Biochemist: The target is a BLUF domain-containing protein from Brevundimonas, possibly just one domain of it, and the binder is a nanobody.

Target: MLYRVIYAAEALGATGTSVLSLAQILGVSERNNARDEITSRMLIHAGQVLQAAEGQRGDLDRLQKRLMADPRLGDLRILSDRPIISRSFTETMGLRRLSRGVADAVLAGRPLWELSPSQAEALLDDSSQPLSAVA

Starting nanobody: EVQLVESGGGLVQPGGSLRLSCTTSTSLSNIIMNGWYRQAPGKQRELVASITSDGTTAYADSMKGRFTISRDNARNTVFLEMNNLTTEDTAVYYCNAKVLESPTYMPSYWGQGTQVTVSS

Predicted structure:
């Protein structure tokens, strides 16, 4: 049975603000997720991280342990954990930045971890800018 | 709520050594991961070293070979041994603890920091 789990966290240190740090996250996460057949997407905004991951329960439980042990992340919260029929993401780790227009409209200054599960899913399904496009 | 208290900072000459300590208000067995971070003037806070409850360590590339993180479960204390210090190591050093408080919340707690100054 497939599940989707949505995490919110604080991105600590350079991870929250540096393109190089984000590229390192992408490379490591892609290898681990490919091994565990996990598809995922991550948004980074204002030093905060929102991530949805899709896969089987055992594989997602291993991902959660890795996130808990990741020194680049703090204040980890689970916003949603539910069964799904089919995957929404094709990437093993799709890294995105939230566009200013979407941030203003949806967040209005609130942190990502205050989003409802449906708001979080909408942002992650329709996030607007790949990180590489921002170079 | 977990409280962390750093100590052991101070002024040291280049090439010198310091040992930082971080005492926690809870047993280290309740902590998933401890970490040391630092923030130099005008820079972002960065990871120095981390240690999981099973003893697995990780270091930032610039610290490898010079810094060692360790835990003493009996004293609820995490250490950072810093050797061959340079002026680039001057920063406030912060202790961090990640705790599993509920199935859906894994907060991080921070100490107030201890100043390390490397100056001739």
């Amino acid at each position: 049975m497939l599940y989707r789990v949505i995490y919110a966290a604080e991105a600590l240190g350079a991870t929250g603000t540096s393109v190089l740090s984000l590229a390192q996250i992408l490379g490591v996460s892609e290898r681990n997720n490919a091994r565990d057949e996990i598809t995922s997407r991550m948004l980074i905004h204002a030093g905060q991280v929102l991530q949805a991951a899709e896969g089987q329960r055992g594989d997602l439980d291993r991902l959660q342990k890795r996130l808990m042990a990741d020194p680049r992340l703090g204040d980890l919260r689970i916003l949603s954990d539910r069964p799904i029929i089919s995957r929404s993401f094709t990437e093993t780790m799709g890294l995105r930045r939230l566009s200013r227009g979407v941030a203003d409209a949806v967040l209005a200054g609130r942190p990502l971890w205050e989003l409802s599960p449906s708001q979080a899913e909408a942002l992650l399904d329709d996030s607007s800018q790949p990180l590489s496009a921002v170079a | 709520e977990v409280q962390l208290v750093e100590s052991g900072g101070g002024l040291v000459q280049p090439g010198g050594s310091l040992r930082l300590s971080c005492t926690t208000s809870t047993s280290l067995s309740n902590i998933i991961m401890n970490g040391w971070y630092r923030q130099a003037p005008g820079k972002q806070r960065e990871l120095v070293a981390s240690i999981t409850s099973d003893g697995t360590t990780a270091y930032a590339d610039s610290m490898k070979g010079r810094f060692t993180i360790s835990r003493d479960n009996a004293r609820n204390t995490v250490f950072l041994e810093m050797n061959n210090l340079t002026t680039e190591d001057t920063a406030v050093y912060y202790c961090n603890a990640k705790v599993l408080e509920s199935p859906t919340y894994m907060p991080s707690y921070w100490g107030q920091g201890t100043q390390v100054t490397v100056s001739s």

Numbering runs sequentially along each chain, without an antibody scheme. How does this design sit?

Structural biologist: All the structures and binding changes here come from computation, not measurement. CDR3 runs along a target strand, with binder T104, M106 and S108 making backbone hydrogen bonds to target I78, L76 and D75. Binder K98 hydrogen-bonds to the target backbone where a helix ends. In CDR1, I32 rests on target M68, and M33 on A69 and P71. The framework contributes too: Y37 and W110 meet target L12, L47 meets P71, and Q44 hydrogen-bonds to T17.

Biochemist: With that as the parent, what does a mutant with T56I, Y105F and M106R do?

Structural biologist: It is expected to be a much weaker binder, with no reliable pose. In the parent, T56 in CDR2 has no stable contact, Y105 lies on target R77, and M106 on M68, L76 and I78. Putting a charge among those hydrophobic residues looks costly, but this mutant cannot separate the edits.

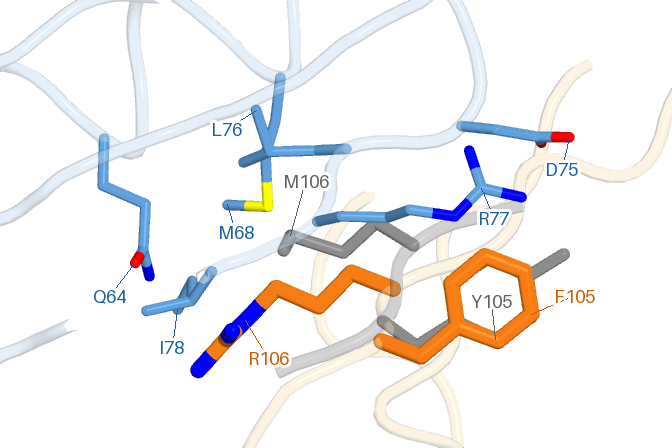
M106R and Y105F by target M68, L76, R77 and I78, with old side chains gray, new ones orange and target residues blue. Each close-up shows one of several predicted models, with close polar atoms joined by dashes; the discussion ignores those that don't recur across predictions.

Biochemist: What about K98L, in CDR3?

Structural biologist: The modelled interface deteriorates sharply. Lysine donates hydrogen bonds to the backbone of target M68, D70 and L73, a good use for a positive group near the end of a helix. Leucine cannot do that, which probably explains why no convincing pose remains.

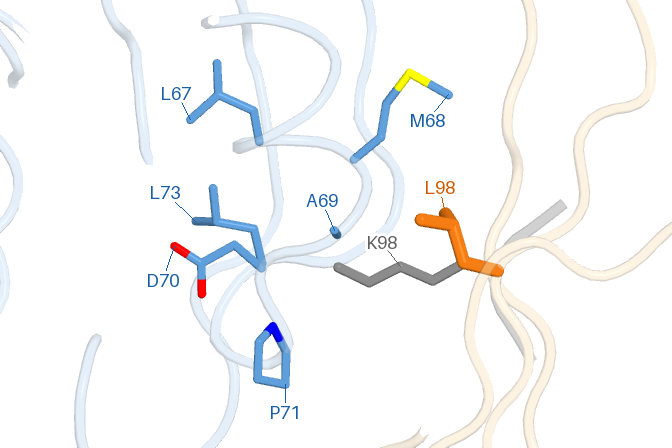
K98L laid onto the parent's pose, near target M68, D70 and L73.

Biochemist: And I32G, M33I and T104L together?

Structural biologist: They are predicted to impair binding severely, leaving the placement uncertain. Glycine removes the side chain that touches target M68, isoleucine adds branching near the backbone beside A69 and P71, and leucine replaces the threonine lying against I78. Any of these could be responsible.

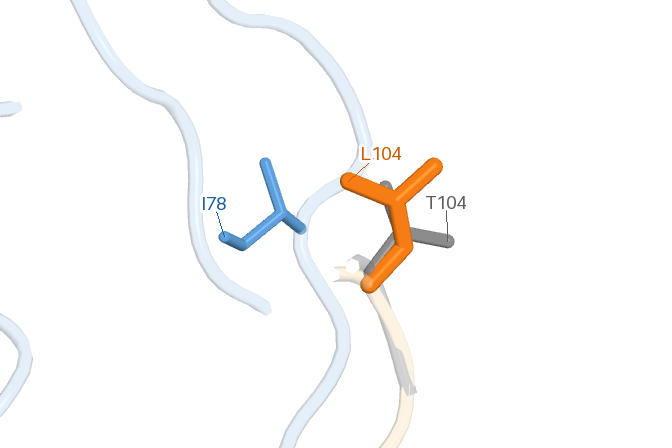
T104L beside target I78.

Biochemist: How does M33L fare?

Structural biologist: The modelled interface improves. Leucine keeps methionine's contacts with target A69 and P71 and adds D70, while binder K98 gains contacts with L67 and M68. A less flexible hydrophobic side chain may seat this region better. The parent now carries L33.

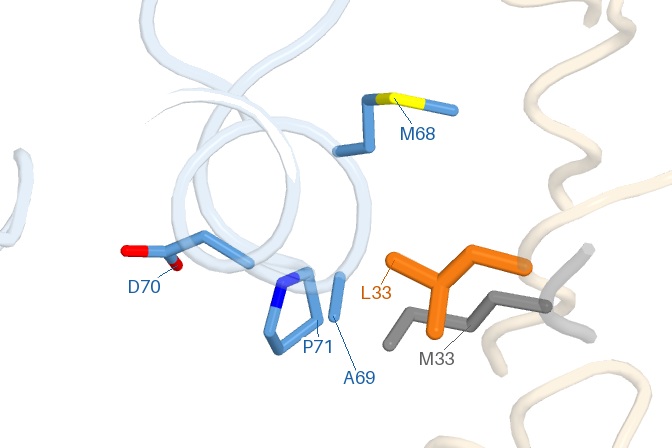
M33L by target A69, D70 and P71.

Biochemist: What does K98Y do to that parent?

Structural biologist: It is predicted to weaken binding greatly, and the nanobody has no dependable pose. Tyrosine has a hydroxyl, but a rigid, neutral ring is presumably a poor substitute for the flexible, charged lysine bonding to the backbone of target L67, M68, D70 and L73.

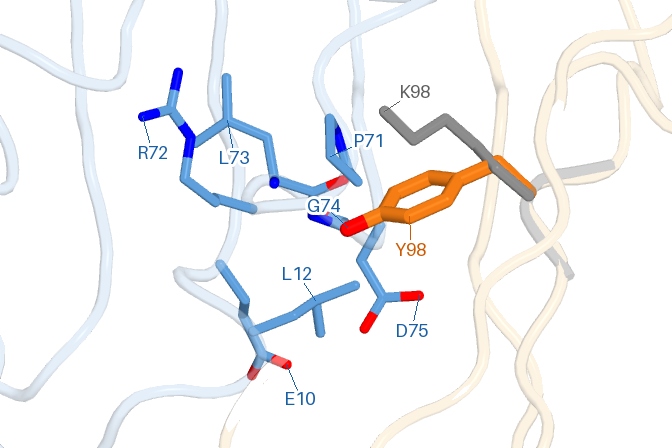
K98Y laid onto the parent's pose, near target P71, L73 and G74.

Biochemist: Further along CDR3, what about S108R?

Structural biologist: Expect a far weaker binder. Arginine still touches target G74, keeps its backbone hydrogen bond to D75 and even reaches L12. It loses serine's side-chain bond to the D75 backbone, but the contacts don't readily explain so large a drop. A long, charged side chain may fit poorly here.

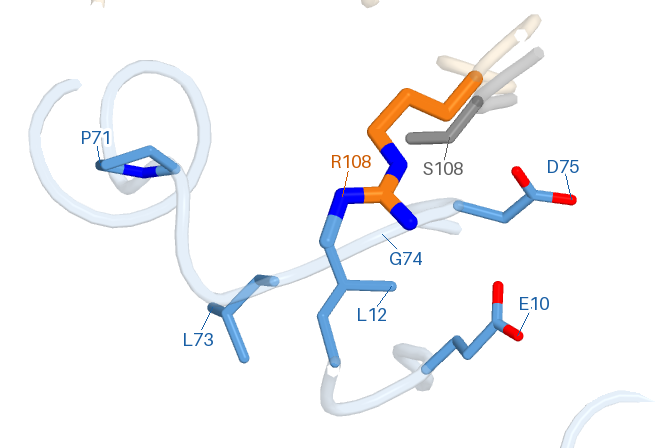
S108R near target L12, G74 and D75.

Biochemist: And M106R by itself?

Structural biologist: The modelled interface deteriorates drastically, with no trustworthy pose. So this edit is damaging even without its earlier companions. Methionine lies among target M68, L76 and I78, which offer little to compensate for burying arginine's charge.

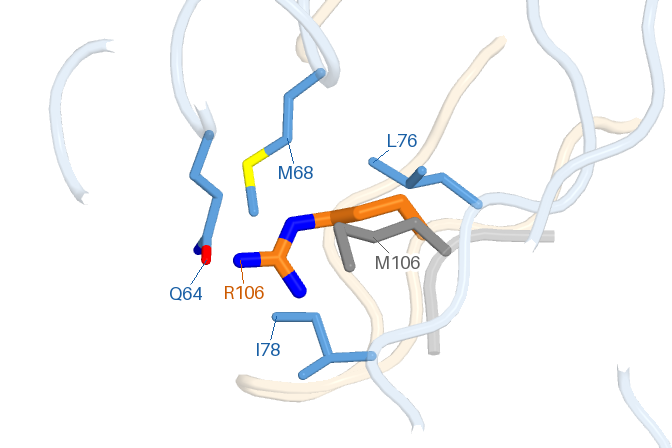
M106R by target M68, L76 and I78.

Biochemist: How about L33I, P107K and S108T?

Structural biologist: Predicted binding is essentially unchanged, so the parent stays. I33 retains target A69 and P71 but loses D70. K107, like the proline, only grazes D75, and T108 keeps G74 and the backbone bond to D75. Elsewhere, binder Y105 gains a hydrogen bond and packing with D75, while K98 loosens from L67 and M68, and M106 from I78.

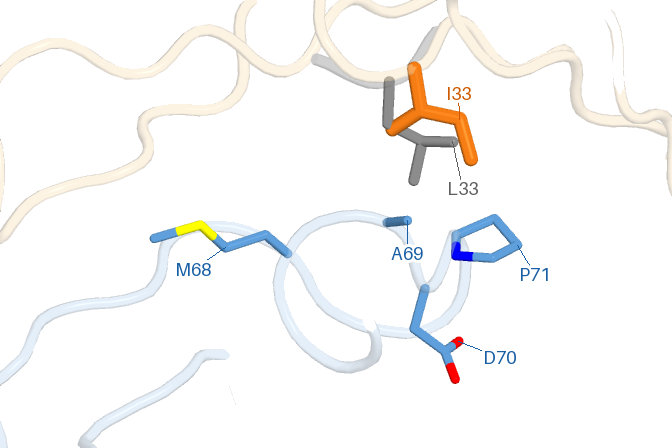
L33I by target A69, D70 and P71.

Biochemist: What if P107K is the only edit?

Structural biologist: That is predicted to improve binding, which suggests that L33I, S108T or both offset it before. The lysine still hardly meets target D75, so the effect may come from freeing the backbone of proline's constraint, or from longer-range charge attraction. Binder Y105 again engages D75 and L100 reaches M68, although K98 lets go of L67 and M68. K107 joins the parent.

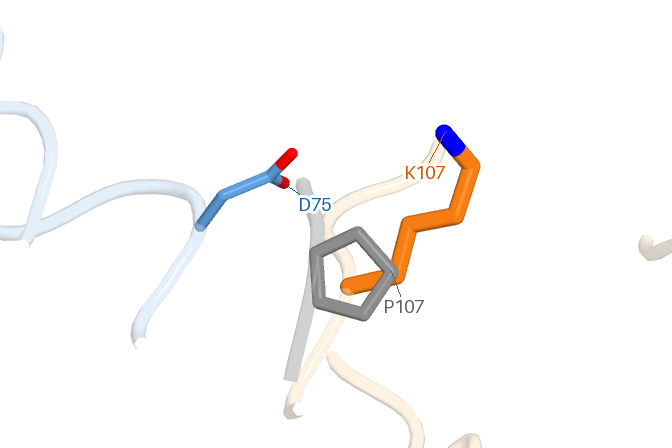
P107K near target D75.

Biochemist: What happens with T52V, Y105F and M106W?

Structural biologist: This mutant is expected to be a stronger binder. In CDR2, V52 settles against target A69, which threonine only brushed. F105 gives up the hydrogen bond to D75 but still lies on D75 and R77. W106 keeps M68, L76 and the backbone bond while extending to Q64 and I78. Binder K98 gains bonds to the M68 and G74 backbone, and L100 leaves M68. Fuller hydrophobic coverage is a plausible reason, though no single edit can take the credit. All three enter the parent.

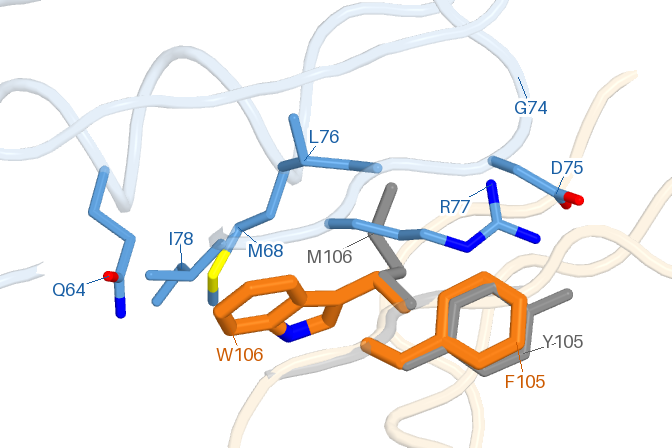
M106W and Y105F by target Q64, M68, D75, L76, R77 and I78.

Biochemist: And I32F, L33V and S108K on top of that?

Structural biologist: They are predicted to weaken binding substantially. F32 still touches target M68, but the shorter V33 loses A69 and P71. K108 adds a bond to the L73 backbone, while binder W110 comes off L12. Both the lost packing and another long, positive residue at 108 are suspects.

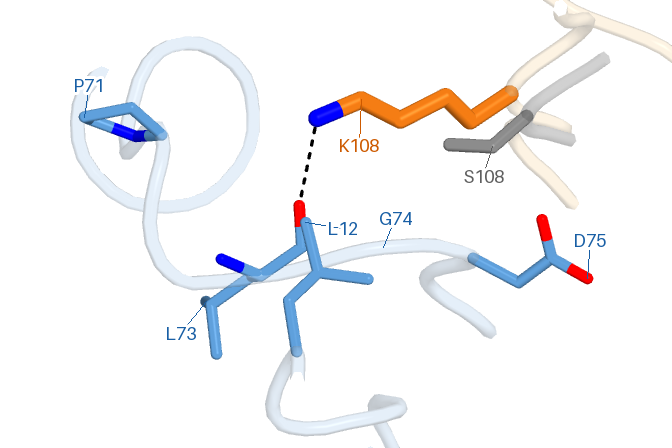
S108K near target L12, L73, G74 and D75.

Biochemist: What about S50T, in CDR2?

Structural biologist: The modelled interface deteriorates badly. Threonine touches target P71 just as serine does, yet binder V52 loses A69 and K98 loses its bond to G74. Perhaps the extra methyl group shifts the fit, though the size of the penalty isn't evident from the contacts.

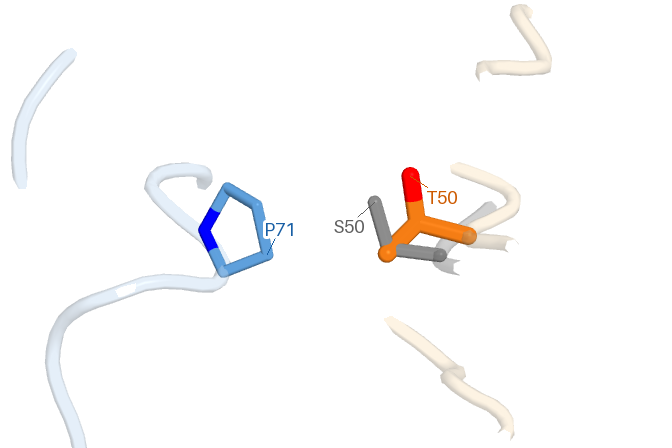
S50T beside target P71.

Biochemist: How does K98N compare with the parent?

Structural biologist: It is expected to be a much weaker binder. Lysine's bonds to the backbone of target M68, D70, L73 and G74 give way to glancing contact with M68 and L73. Asparagine can donate hydrogen bonds but is short and neutral. Taken with leucine and tyrosine, this suggests the site needs lysine's combination of reach and charge.

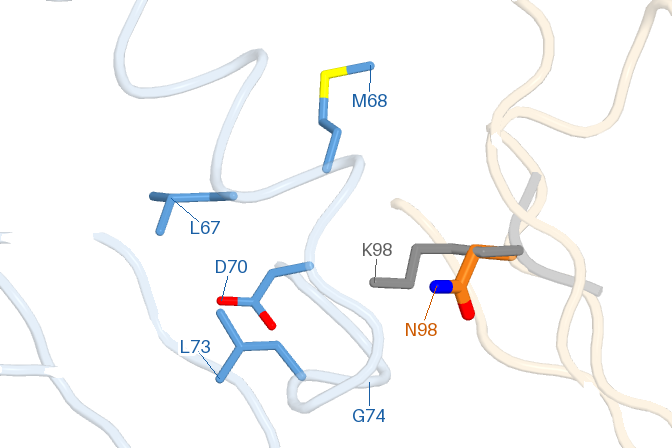
K98N near target M68, D70, L73 and G74.

Biochemist: And F105I?

Structural biologist: It is predicted to impair binding. Phenylalanine spans target D75 and R77, whereas isoleucine touches only R77. Binder V52 also loses A69, and K98 loses G74. A flat ring seems to cover this face of the strand better than a branched side chain.

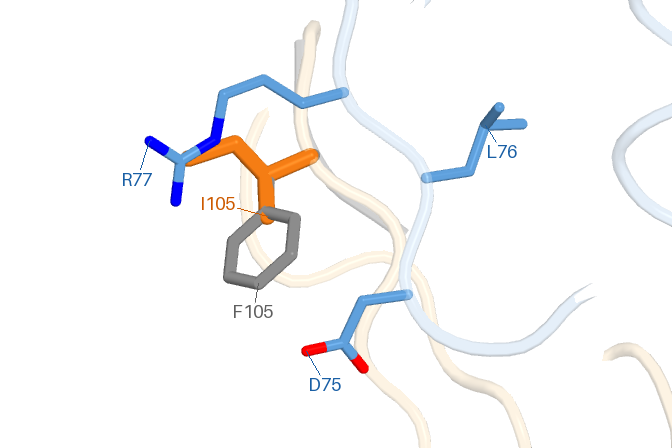
F105I by target D75 and R77.

Biochemist: What does S108G do?

Structural biologist: The modelled interface is about as good as before, and the parent keeps serine. Glycine preserves the backbone bond to target D75, although both its own packing on G74 and binder K98's bond to G74 disappear. The serine side chain seems dispensable, so arginine's penalty more likely reflects what it adds than what it removes.

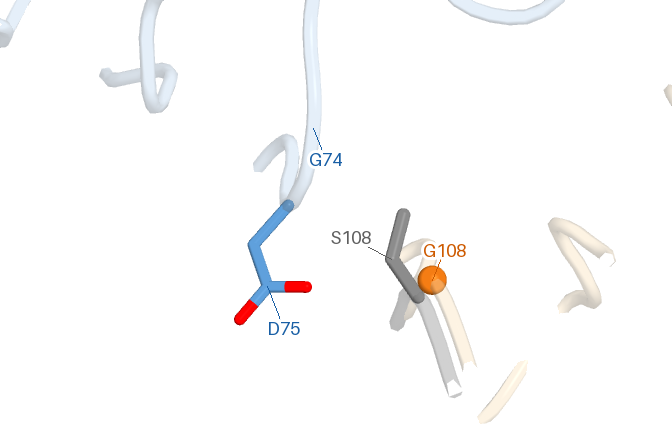
S108G by target G74 and D75.

Biochemist: What about T104D, F105Y and K107E?

Structural biologist: Together they are predicted to weaken binding severely, and no credible pose emerges. Aspartate puts a charge where threonine lies against target I78, and glutamate reverses the charge near the acidic D75. Earlier parents have tyrosine at 105, so the acidic edits are the likelier causes, though neither is tested alone.

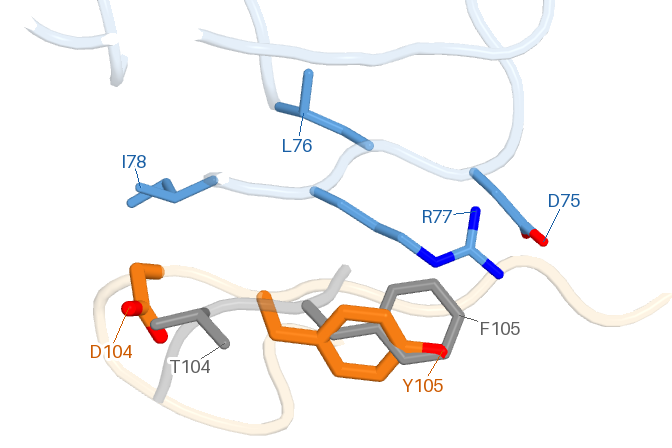
T104D and F105Y laid onto the parent's pose, by target D75, R77 and I78.

Biochemist: And L33D, in CDR1?

Structural biologist: The modelled interface deteriorates greatly, with no well-defined placement. Leucine covers the nonpolar target A69 and P71. Aspartate would probably have to shed water there without finding a partner, and would sit close to the like charge of D70.

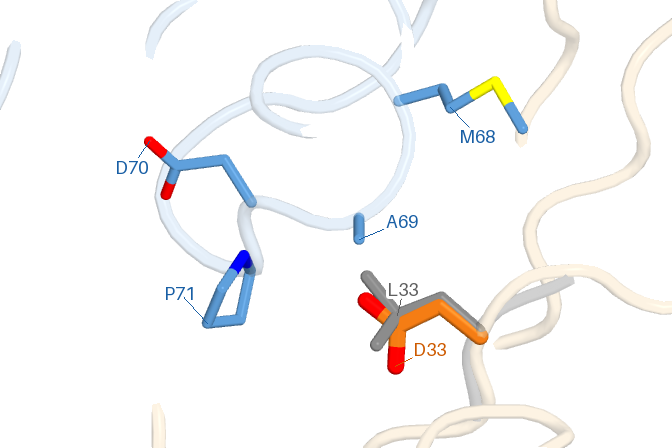
L33D laid onto the parent's pose, by target A69, D70 and P71.

Biochemist: How do I32V, V52G and W106N fare?

Structural biologist: The mutant is expected to be a weaker binder. V32 still meets target M68, but G52 loses A69. N106 keeps the backbone bond to L76, touches M68 and bonds to its backbone, yet gives up tryptophan's packing on Q64, L76 and I78. Binder L100 regains M68, while S50 leaves P71 and K98 loses M68 and D70. Reduced hydrophobic coverage is a reasonable explanation, without singling out an edit.

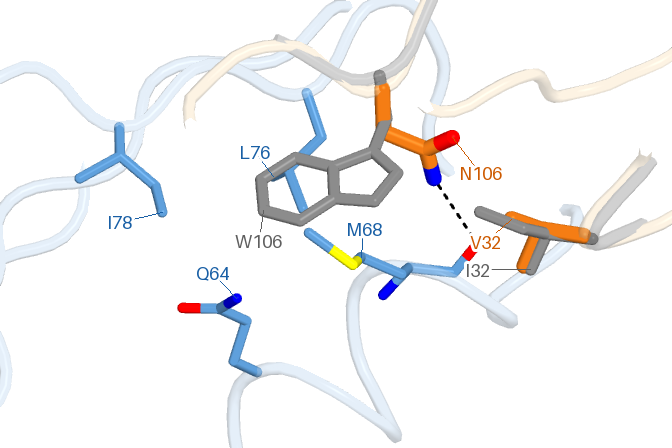
W106N and I32V near target Q64, M68, L76 and I78.

Biochemist: Which design is best overall?

Structural biologist: The one carrying M33L, T52V, Y105F, M106W and P107K. It is predicted to bind far more strongly than the starting design, and its interface is modelled with confidence.

Final nanobody: EVQLVESGGGLVQPGGSLRLSCTTSTSLSNIILNGWYRQAPGKQRELVASIVSDGTTAYADSMKGRFTISRDNARNTVFLEMNNLTTEDTAVYYCNAKVLESPTFWKSYWGQGTQVTVSS

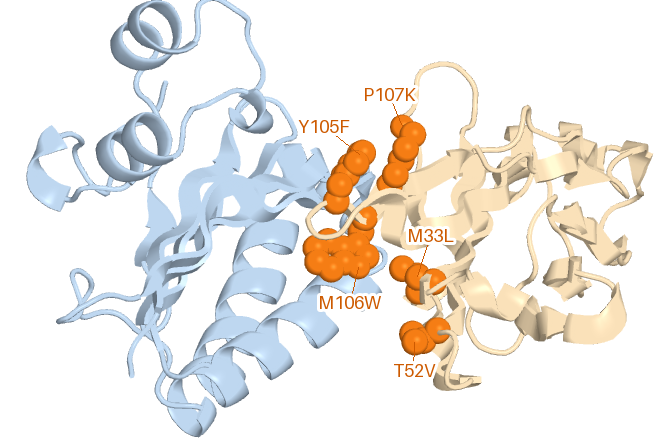
The whole final complex, with the target pale blue, the binder pale orange and side chains that differ from the start as orange spheres.

Biochemist: So what does this target want from a binder?

Structural biologist: The predictions favor a CDR3 whose backbone bonds to the target strand through positions 104, 106 and 108, with lysine at 98 reaching the backbone from target M68 to G74. They favor a large hydrophobic residue at 106 over target M68, L76 and I78, an aromatic ring at 105 across D75 and R77, and lysine over proline at 107. Around target A69 and P71, the preferred set is leucine at 33, serine at 50 and valine at 52, although V52 and W106 only appear as part of a joint gain. Binder I32, T104 and the framework contacts with target L12, T17 and P71 persist throughout the successive parents.

They argue against replacing K98, putting charge on the nonpolar surfaces facing 33 and 106, or adding even a methyl group at 50. Position 108 is best kept small, and acidic residues at 104 and 107 are suspect, at least in combination.